# Exploring a nanobody interface with peptidase inhibitor I78

The starting design is a 122-residue nanobody whose CDR loops gather around a helix and a neighboring strand of peptidase inhibitor I78 from Sphingomonas. All structures and outcomes here are computed, and none has been measured in an experiment.

Target sequence: MRSPFALALLALSACTAVPAESVERSGGECRSEGLGRYVGQAGTEANGAAILRDSGAKTLRWIAQGSVVTMEFSSERVNVKLDAQNRIEAVTCG

Starting nanobody: QVQLVETGGGLVQAGGSLRLSCAASGNGFRFNLMGWYRQAPGKQRELVAAILSSGTAEYADSVQGRFTISRDNAKNAVYLQMNSLTPEDTAVYFCNAIASSIYYPNEYTQYWGQGTQVTVSS

Predicted starting complex, target first:
């Protein structure tokens, strides 16, 4: 995955550990492999879309700094936590 | 609720062209990303092309230079012009969208169409 939606890739890409794996499942179970590469990047629509696609999840939830979200776990959701500068602080499944 | 409907698939000879269309239905949604994936028999589904609402597009290496993605934001439609087709392009092509409701803008959801068959004969 080499695009801005997953720049670099990947194409043959390789994912990483990883070789050459592209996002293959749609609307399914979230996988956290490789999502750490988004930490420190801006919380943009483009990055959110790329994270959702790369995770394989059905939904993405943005979590603004200081906001309170429900504690329930969802195996089909990726959570993107933002810092005070709207940069991605963490990307986790659940 | 969003629904995606693909049209334009069919049978074409190698070297030919085909244009796929996908219209998204659903009021009150923002379509952050639209695109196309494909899946050939026995293979994993792979990205073909994607386009942001800004018009910025990305392509798989295997289709670069032959396929062109475009979108009409007013109609929430995405198009794939496929030129110089080869038998290796034979697959079911799926429309894909990542969208958020105006009521829940902090949640993106991924949507898929039912797929349209493209068959390229030699």
């Amino acid at each position: 995955m080499r695009s801005p939606f997953a720049l670099a890739l990947l194409a043959l890409s390789a994912c990483t550990a990883v070789p050459a794996e592209s996002v293959e499942r749609s609307g399914g179970e979230c996988r956290s492999e490789g999502l750490g590469r988004y930490v420190g990047q801006a919380g943009t629509e483009a990055n959110g879309a790329a994270i959702l696609r790369d995770s394989g999840a059905k939904t993405l939830r943005w979590i603004a700094q200081g906001s309170v979200v429900t504690m329930e776990f969802s195996s089909e959701r990726v959570n993107v936590k933002l810092d005070a500068q709207n940069r991605i602080e963490a990307v986790t499944c659940g | 609720q969003v629904q995606l409907v693909e049209t334009g698939g069919g049978l074409v000879q190698a070297g030919g062209s085909l244009r796929l269309s996908c219209a998204a239905s659903g009021n009150g949604f923002r379509f952050n990303l639209m695109g196309w994936y494909r899946q050939a028999p026995g293979k994993q589904r792979e990205l073909v092309a994607a386009i942001l609402s800004s018009g910025t597009a990305e392509y798989a290496d295997s289709v670069q230079g032959r396929f062109t993605i475009s979108r009409d934001n007013a109609k929430n439609a995405v198009y794939l012009q496929m030129n110089s087709l080869t038998p290796e392009d034979t697959a079911v092509y799926f429309c894909n969208a990542i969208a958020s409701s105006i009521y829940y803008p902090n949640e993106y959801t991924q949507y898929w169409g039912q797929g349209t068959q493209v068959t390229v004969s030699s």

Numbering is sequential along each chain, without an antibody scheme. In CDR1, Arg30 forms a salt bridge with the target's Glu45 and Asn32 hydrogen-bonds to it. The binder's Leu33, Leu52 and Ile98 rest against the target helix spanning Glu45 to Arg53. CDR3 runs along the target strand, making backbone hydrogen bonds to Lys58, Leu60 and Trp62.

Each design is built from, and compared with, the best so far, called the baseline.

## Y108W

What happens when a CDR3 tyrosine becomes tryptophan?

Prediction: Y108W is predicted to strengthen binding, and becomes the baseline. Tyr108 lies between helix and strand, touching the target's Glu45, Gly48, Leu60 and Trp62. Tryptophan gives up the side-chain contact with Leu60 but keeps the others and the backbone bond. The binder's Ser53 also gains a hydrogen bond to Glu45, and its Thr109 reaches target Lys58. The broader ring may better cover the space that glycine leaves open.

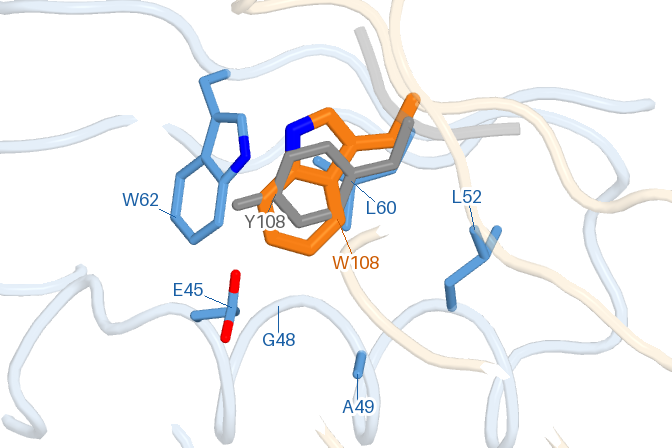
Y108W near target Glu45, Gly48, Leu60 and Trp62, with the old side chain gray, the new one orange and target residues blue. The close-ups each come from a single predicted structure, whose polar contacts are dashed; a bond that most other predictions lack is treated as absent in the text.

## I98L

Can leucine stand in for its isomer in CDR3?

Prediction: Predicted affinity decreases sharply with I98L. Both side chains touch the target's Ala49 and Leu52, although the nanobody repositions and its Glu107 meets target Arg61. These contacts do not explain the drop; isoleucine's branching near the backbone may matter for fit.

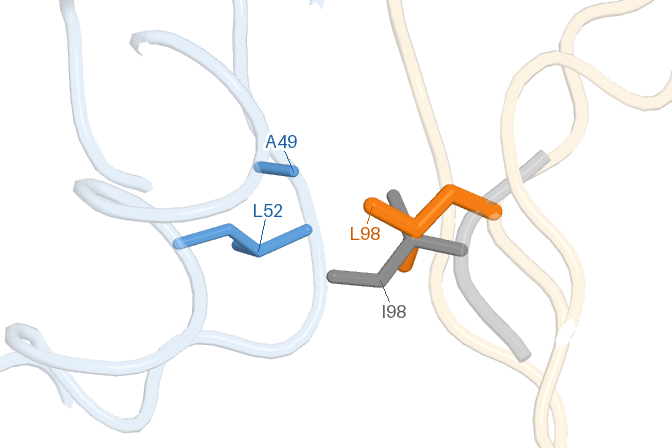
I98L beside target Ala49 and Leu52.

## R30T/L52Y

How does a threonine in CDR1 combine with a tyrosine in CDR2?

Prediction: R30T/L52Y is predicted to diminish binding. Thr30 loses arginine's salt bridge to target Glu45. Tyr52 touches the target's Glu45 and Ala46 as leucine did, but the binder moves and its Leu33 leaves target Ala49. Lost charge, added bulk or both could be responsible.

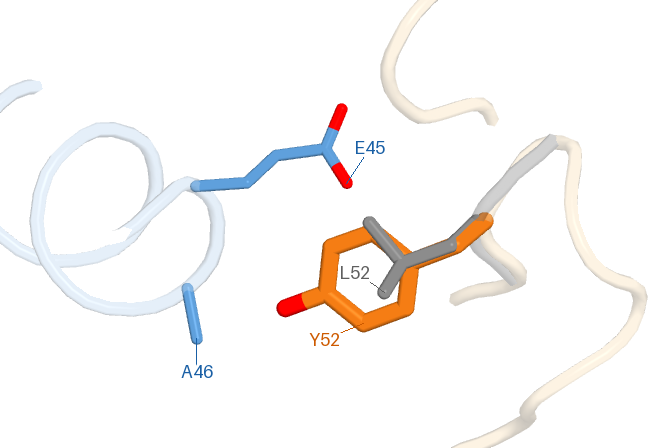
L52Y near target Glu45 and Ala46, with the old binder overlaid on the new pose.

## L52E

What does a negative charge do at binder position 52?

Prediction: L52E is predicted to weaken binding greatly. Where leucine rested against the target's Glu45 and Ala46, glutamate puts a like charge beside Glu45. The binder resettles, and its Asn32 and Ser53 lose contacts with that residue. Repulsion is the likely cause.

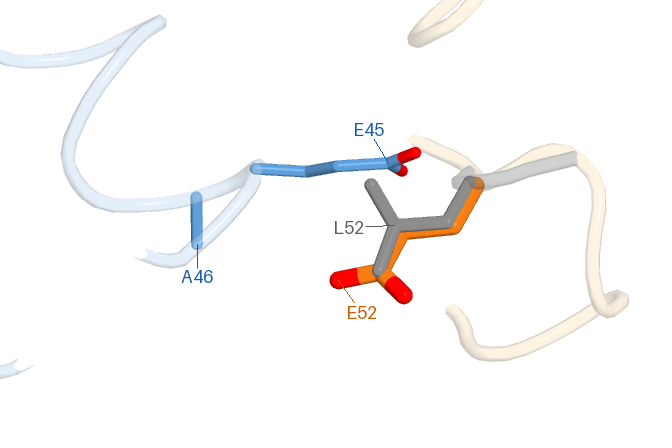
L52E near target Glu45 and Ala46, with the old binder overlaid on the new pose.

## W108L

How does leucine compare with tryptophan in CDR3?

Prediction: With W108L, predicted affinity decreases steeply. Leu108 keeps the backbone bond to target Leu60 and touches its side chain, but loses the target's Glu45, Gly48 and Trp62. The binder's Asn106 also stops leaning on Trp62. Leucine appears too small to span helix and strand.

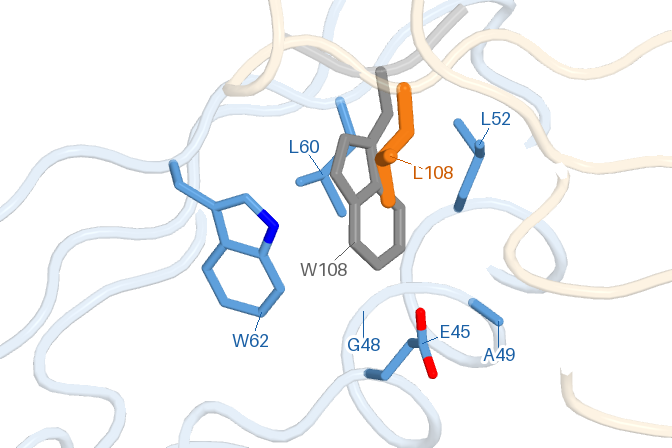
W108L among target Glu45, Gly48, Leu60 and Trp62.

## N32G

What follows from removing a CDR1 side chain?

Prediction: N32G is predicted to boost binding and joins the baseline. Asn32 hydrogen-bonded to target Glu45, which glycine only grazes. In the adjusted pose, the binder's Arg30 loses its salt bridge, while the backbones of its Leu33 and Ser53 gain hydrogen bonds to Glu45. Glycine probably makes room for the carboxylate to reach the main chain, so giving up a side-chain bond can be a good trade.

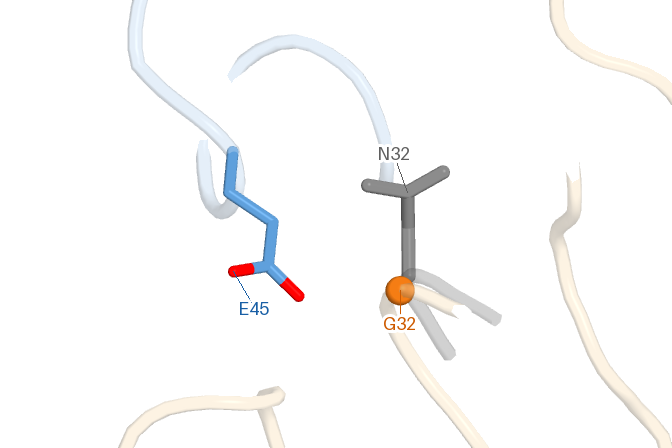
N32G next to target Glu45.

## W108I

What about isoleucine at binder position 108?

Prediction: Predicted affinity decreases with W108I. Isoleucine keeps the backbone bond but exchanges the target's Glu45, Gly48 and Trp62 for its Leu52 and Leu60. The binder's Glu107 gains contacts, including a salt bridge to target Arg77, which apparently cannot make up for the missing ring.

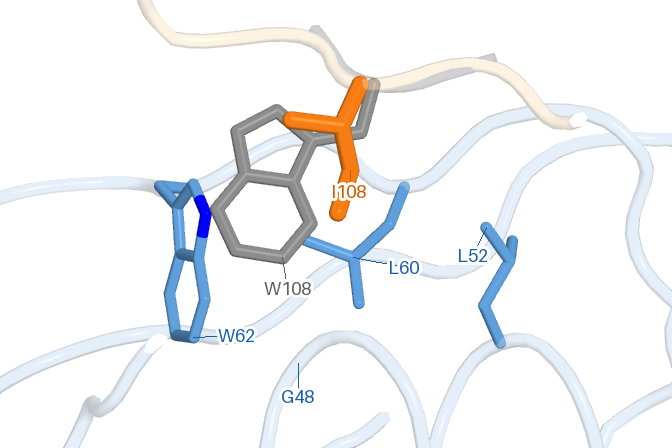
W108I among target Gly48, Leu52, Leu60 and Trp62, with the old binder overlaid on the new pose.

## S53G

How does glycine fare in CDR2?

Prediction: S53G is predicted to weaken binding. The binder's Ser53 holds target Glu45 through both its hydroxyl and its backbone. Glycine keeps neither bond, and the one from binder Leu33 disappears too. Serine seems to organize this small polar pocket.

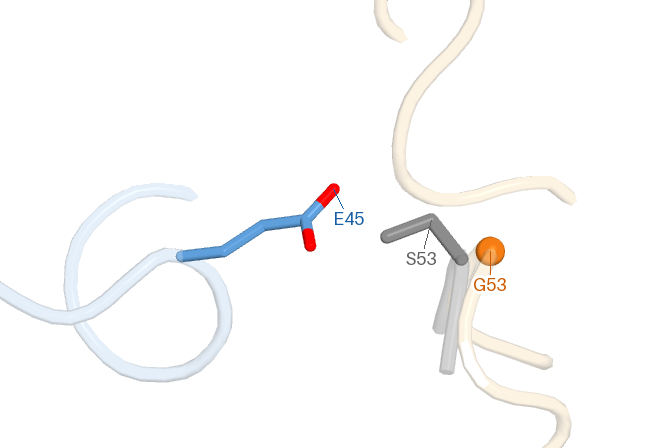
S53G beside target Glu45.

## S53R/S54H

What do arginine and histidine bring to the same loop?

Prediction: Together, S53R/S54H are predicted to diminish binding. The nanobody moves, and its new Arg53 loses serine's bonds to target Glu45 without forming a salt bridge. Binder position 54 makes no lasting contact before or after. The lost bonds are a plausible cause, though the replacements cannot be separated.

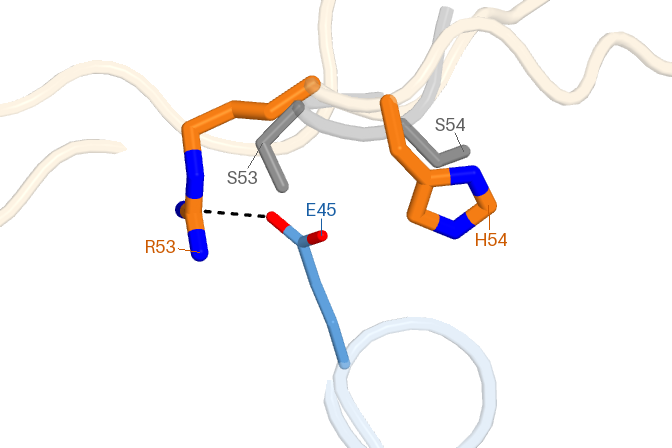
S53R/S54H near target Glu45.

## W108Y

What happens if the original tyrosine returns, now alongside Gly32?

Prediction: W108Y brings a large decrease in predicted affinity. Tyr108 keeps the backbone bond and touches the target's Leu60 and Trp62, but misses Glu45 and Gly48, which it reached in the starting design. Aromatic character alone seems insufficient without tryptophan's breadth.

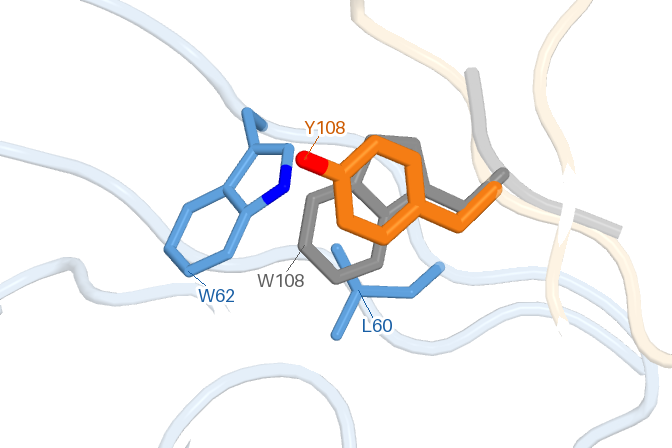
W108Y near target Leu60 and Trp62, with the old binder overlaid on the new pose.

## N106F/Q110L

How do two nonpolar replacements affect CDR3?

Prediction: Predicted affinity increases with N106F/Q110L, and both are carried forward. The new residues keep their backbone bonds to the target's Trp62 and Lys58, respectively. Yet Phe106 loses asparagine's side-chain contact with Trp62, and Leu110 loses glutamine's contacts with the target's Leu52 and Ala57.

The gains come elsewhere as the binder reorients: its Tyr37 meets target Glu24, its Leu47 meets target Ser22, and its Glu107 forms a salt bridge with target Arg77. The benefit may be indirect, and neither replacement can claim it alone.

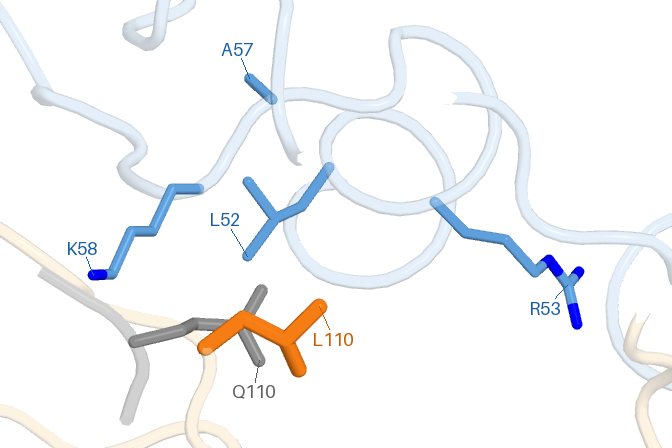
Q110L near target Leu52, Arg53, Ala57 and Lys58.

## E58L

What if a CDR2 glutamate becomes leucine?

Prediction: E58L is predicted to weaken binding. In the baseline, the binder's Glu58 forms a salt bridge with target Arg53, lies against target Phe5 and hydrogen-bonds to its backbone. Leucine keeps none of this, and framework contacts with the target's Ser22 and Glu24 vanish as the binder moves. The site probably needs the carboxylate.

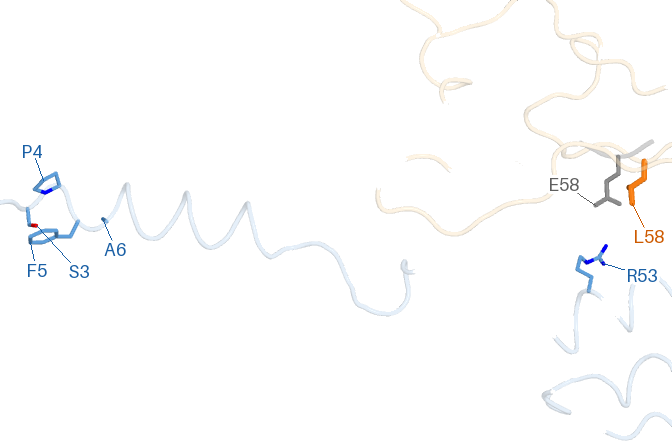
E58L near target Pro4, Phe5 and Arg53.

## L33M

Can methionine take leucine's place in CDR1?

Prediction: L33M leaves predicted affinity about the same, so the baseline stands. In a changed pose, Met33 loses target Phe5 but still touches target Ala49 and keeps the backbone bond to target Glu45. Those retained contacts may be the ones that count.

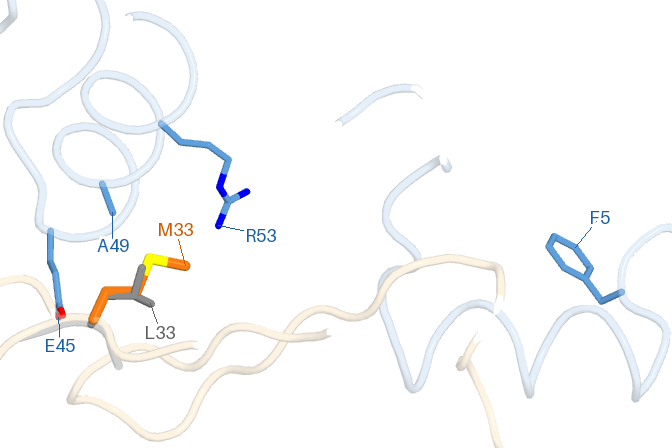
L33M among target Phe5, Glu45, Ala49 and Arg53.

## L110V

Does a shorter side chain matter at binder position 110?

Prediction: L110V is predicted to have little effect on binding, and leucine stays. Valine preserves the backbone bond to target Lys58. As the binder resettles, Val110 and Trp108 gain contact with target Leu52, while the salt bridge to target Arg77 is lost. These changes may cancel out.

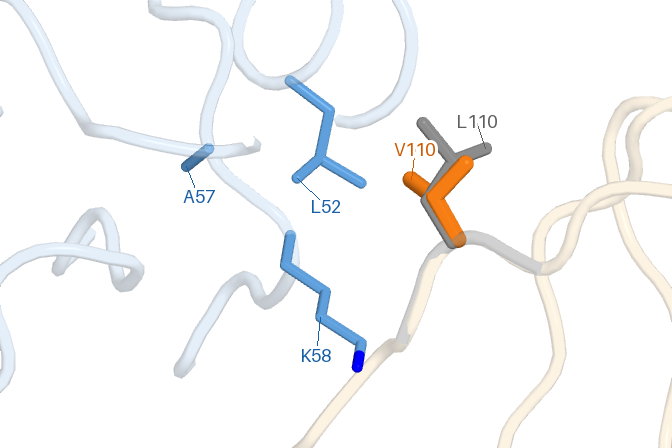
L110V near target Leu52, Ala57 and Lys58.

## S53T

What does an extra methyl group do at binder position 53?

Prediction: Predicted affinity holds roughly steady with S53T, which is not adopted. Threonine keeps serine's hydroxyl and backbone bonds to target Glu45 and also nestles against it, supporting a role for a small hydroxyl side chain. The binder moves away from the target's Ser22 and Glu24 at no evident net cost.

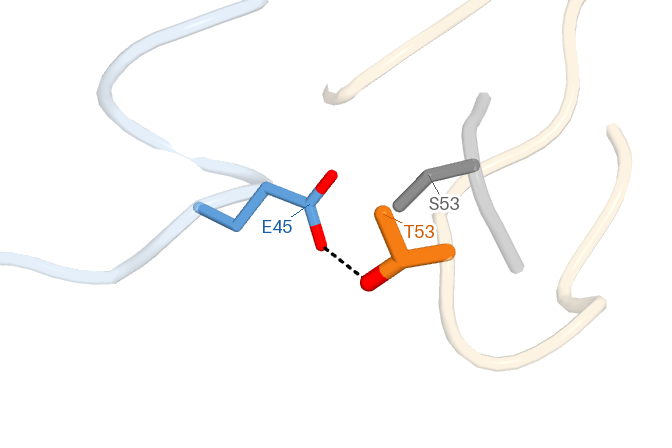
S53T beside target Glu45.

## W108M

How does a long, flexible side chain fare at binder position 108?

Prediction: W108M is predicted to diminish binding. Methionine keeps the backbone bond and, like tryptophan in this baseline, touches the target's Gly48, Leu60 and Trp62, but it misses Glu45. A thin chain probably cannot match the surface of a flat, rigid ring.

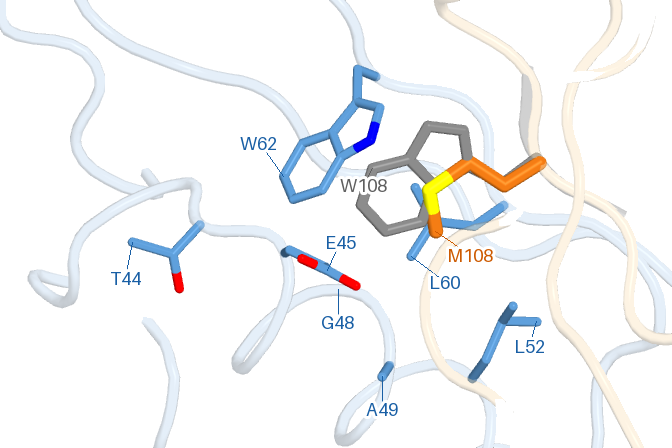
W108M among target Glu45, Gly48, Leu60 and Trp62.

## Y59R

What does arginine do at the end of CDR2?

Prediction: Y59R makes little difference to predicted affinity, so tyrosine remains. The binder's Tyr59 only brushes target Pro4, and arginine finds no stable partner. Framework contacts with the target's Ser22 and Glu24 drop away as the binder moves, again suggesting that they contribute little.

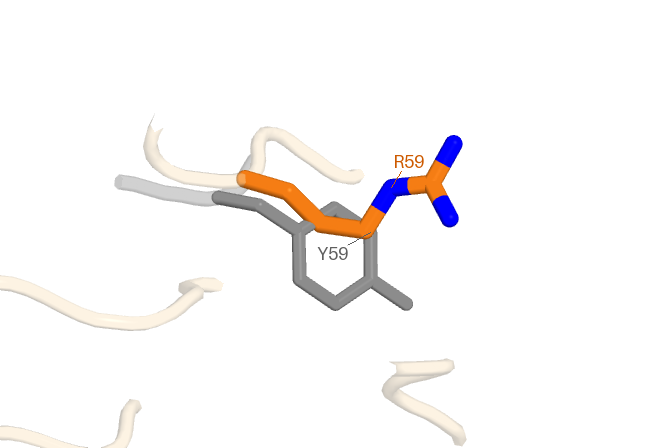
Y59R, with no target residue close enough to be drawn.

## L52V

How does valine compare with leucine at binder position 52?

Prediction: L52V is predicted to weaken binding. Valine still touches the target's Glu45 and Ala46 but no longer reaches Phe5, and the binder's Thr109 loses target Lys58. The shorter side chain probably fills this space less well.

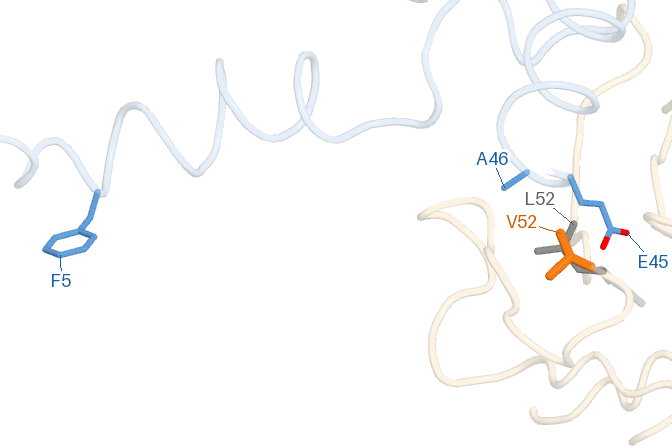
L52V near target Phe5, Glu45 and Ala46.

## The resulting nanobody

The best design overall carries N32G/N106F/Y108W/Q110L. Its predicted affinity is far higher than that of the starting design, and its interface is modelled with confidence.

Final sequence: QVQLVETGGGLVQAGGSLRLSCAASGNGFRFGLMGWYRQAPGKQRELVAAILSSGTAEYADSVQGRFTISRDNAKNAVYLQMNSLTPEDTAVYFCNAIASSIYYPFEWTLYWGQGTQVTVSS

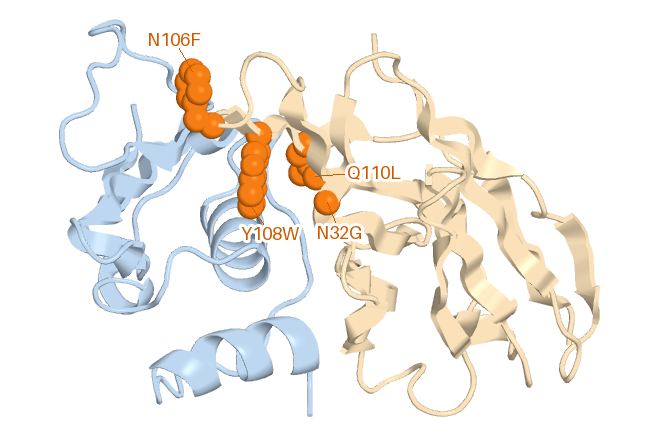
The final complex, with the target pale blue, the binder pale orange and side chains that differ from the start as orange spheres.

## What this target wants

The predictions favor a binder that cradles target Glu45 with backbone groups and a small hydroxyl side chain: glycine at binder position 32, and serine or threonine at 53. They also favor CDR3 paired along the target strand, with tryptophan at binder position 108 bridging to the helix. Tyrosine, leucine, isoleucine and methionine all fall short there.

Against the helix, the preferred binder residues are Ile98, Leu52, and leucine or methionine at 33, with Glu58 opposite target Arg53. Binder positions 59 and 110 look more tolerant, and Phe106 is supported only in combination with Leu110.

The predictions argue against adding negative charge beside target Glu45, shortening the binder's Leu52, removing the hydroxyl at its position 53 or the carboxylate at 58, and treating leucine as interchangeable with Ile98.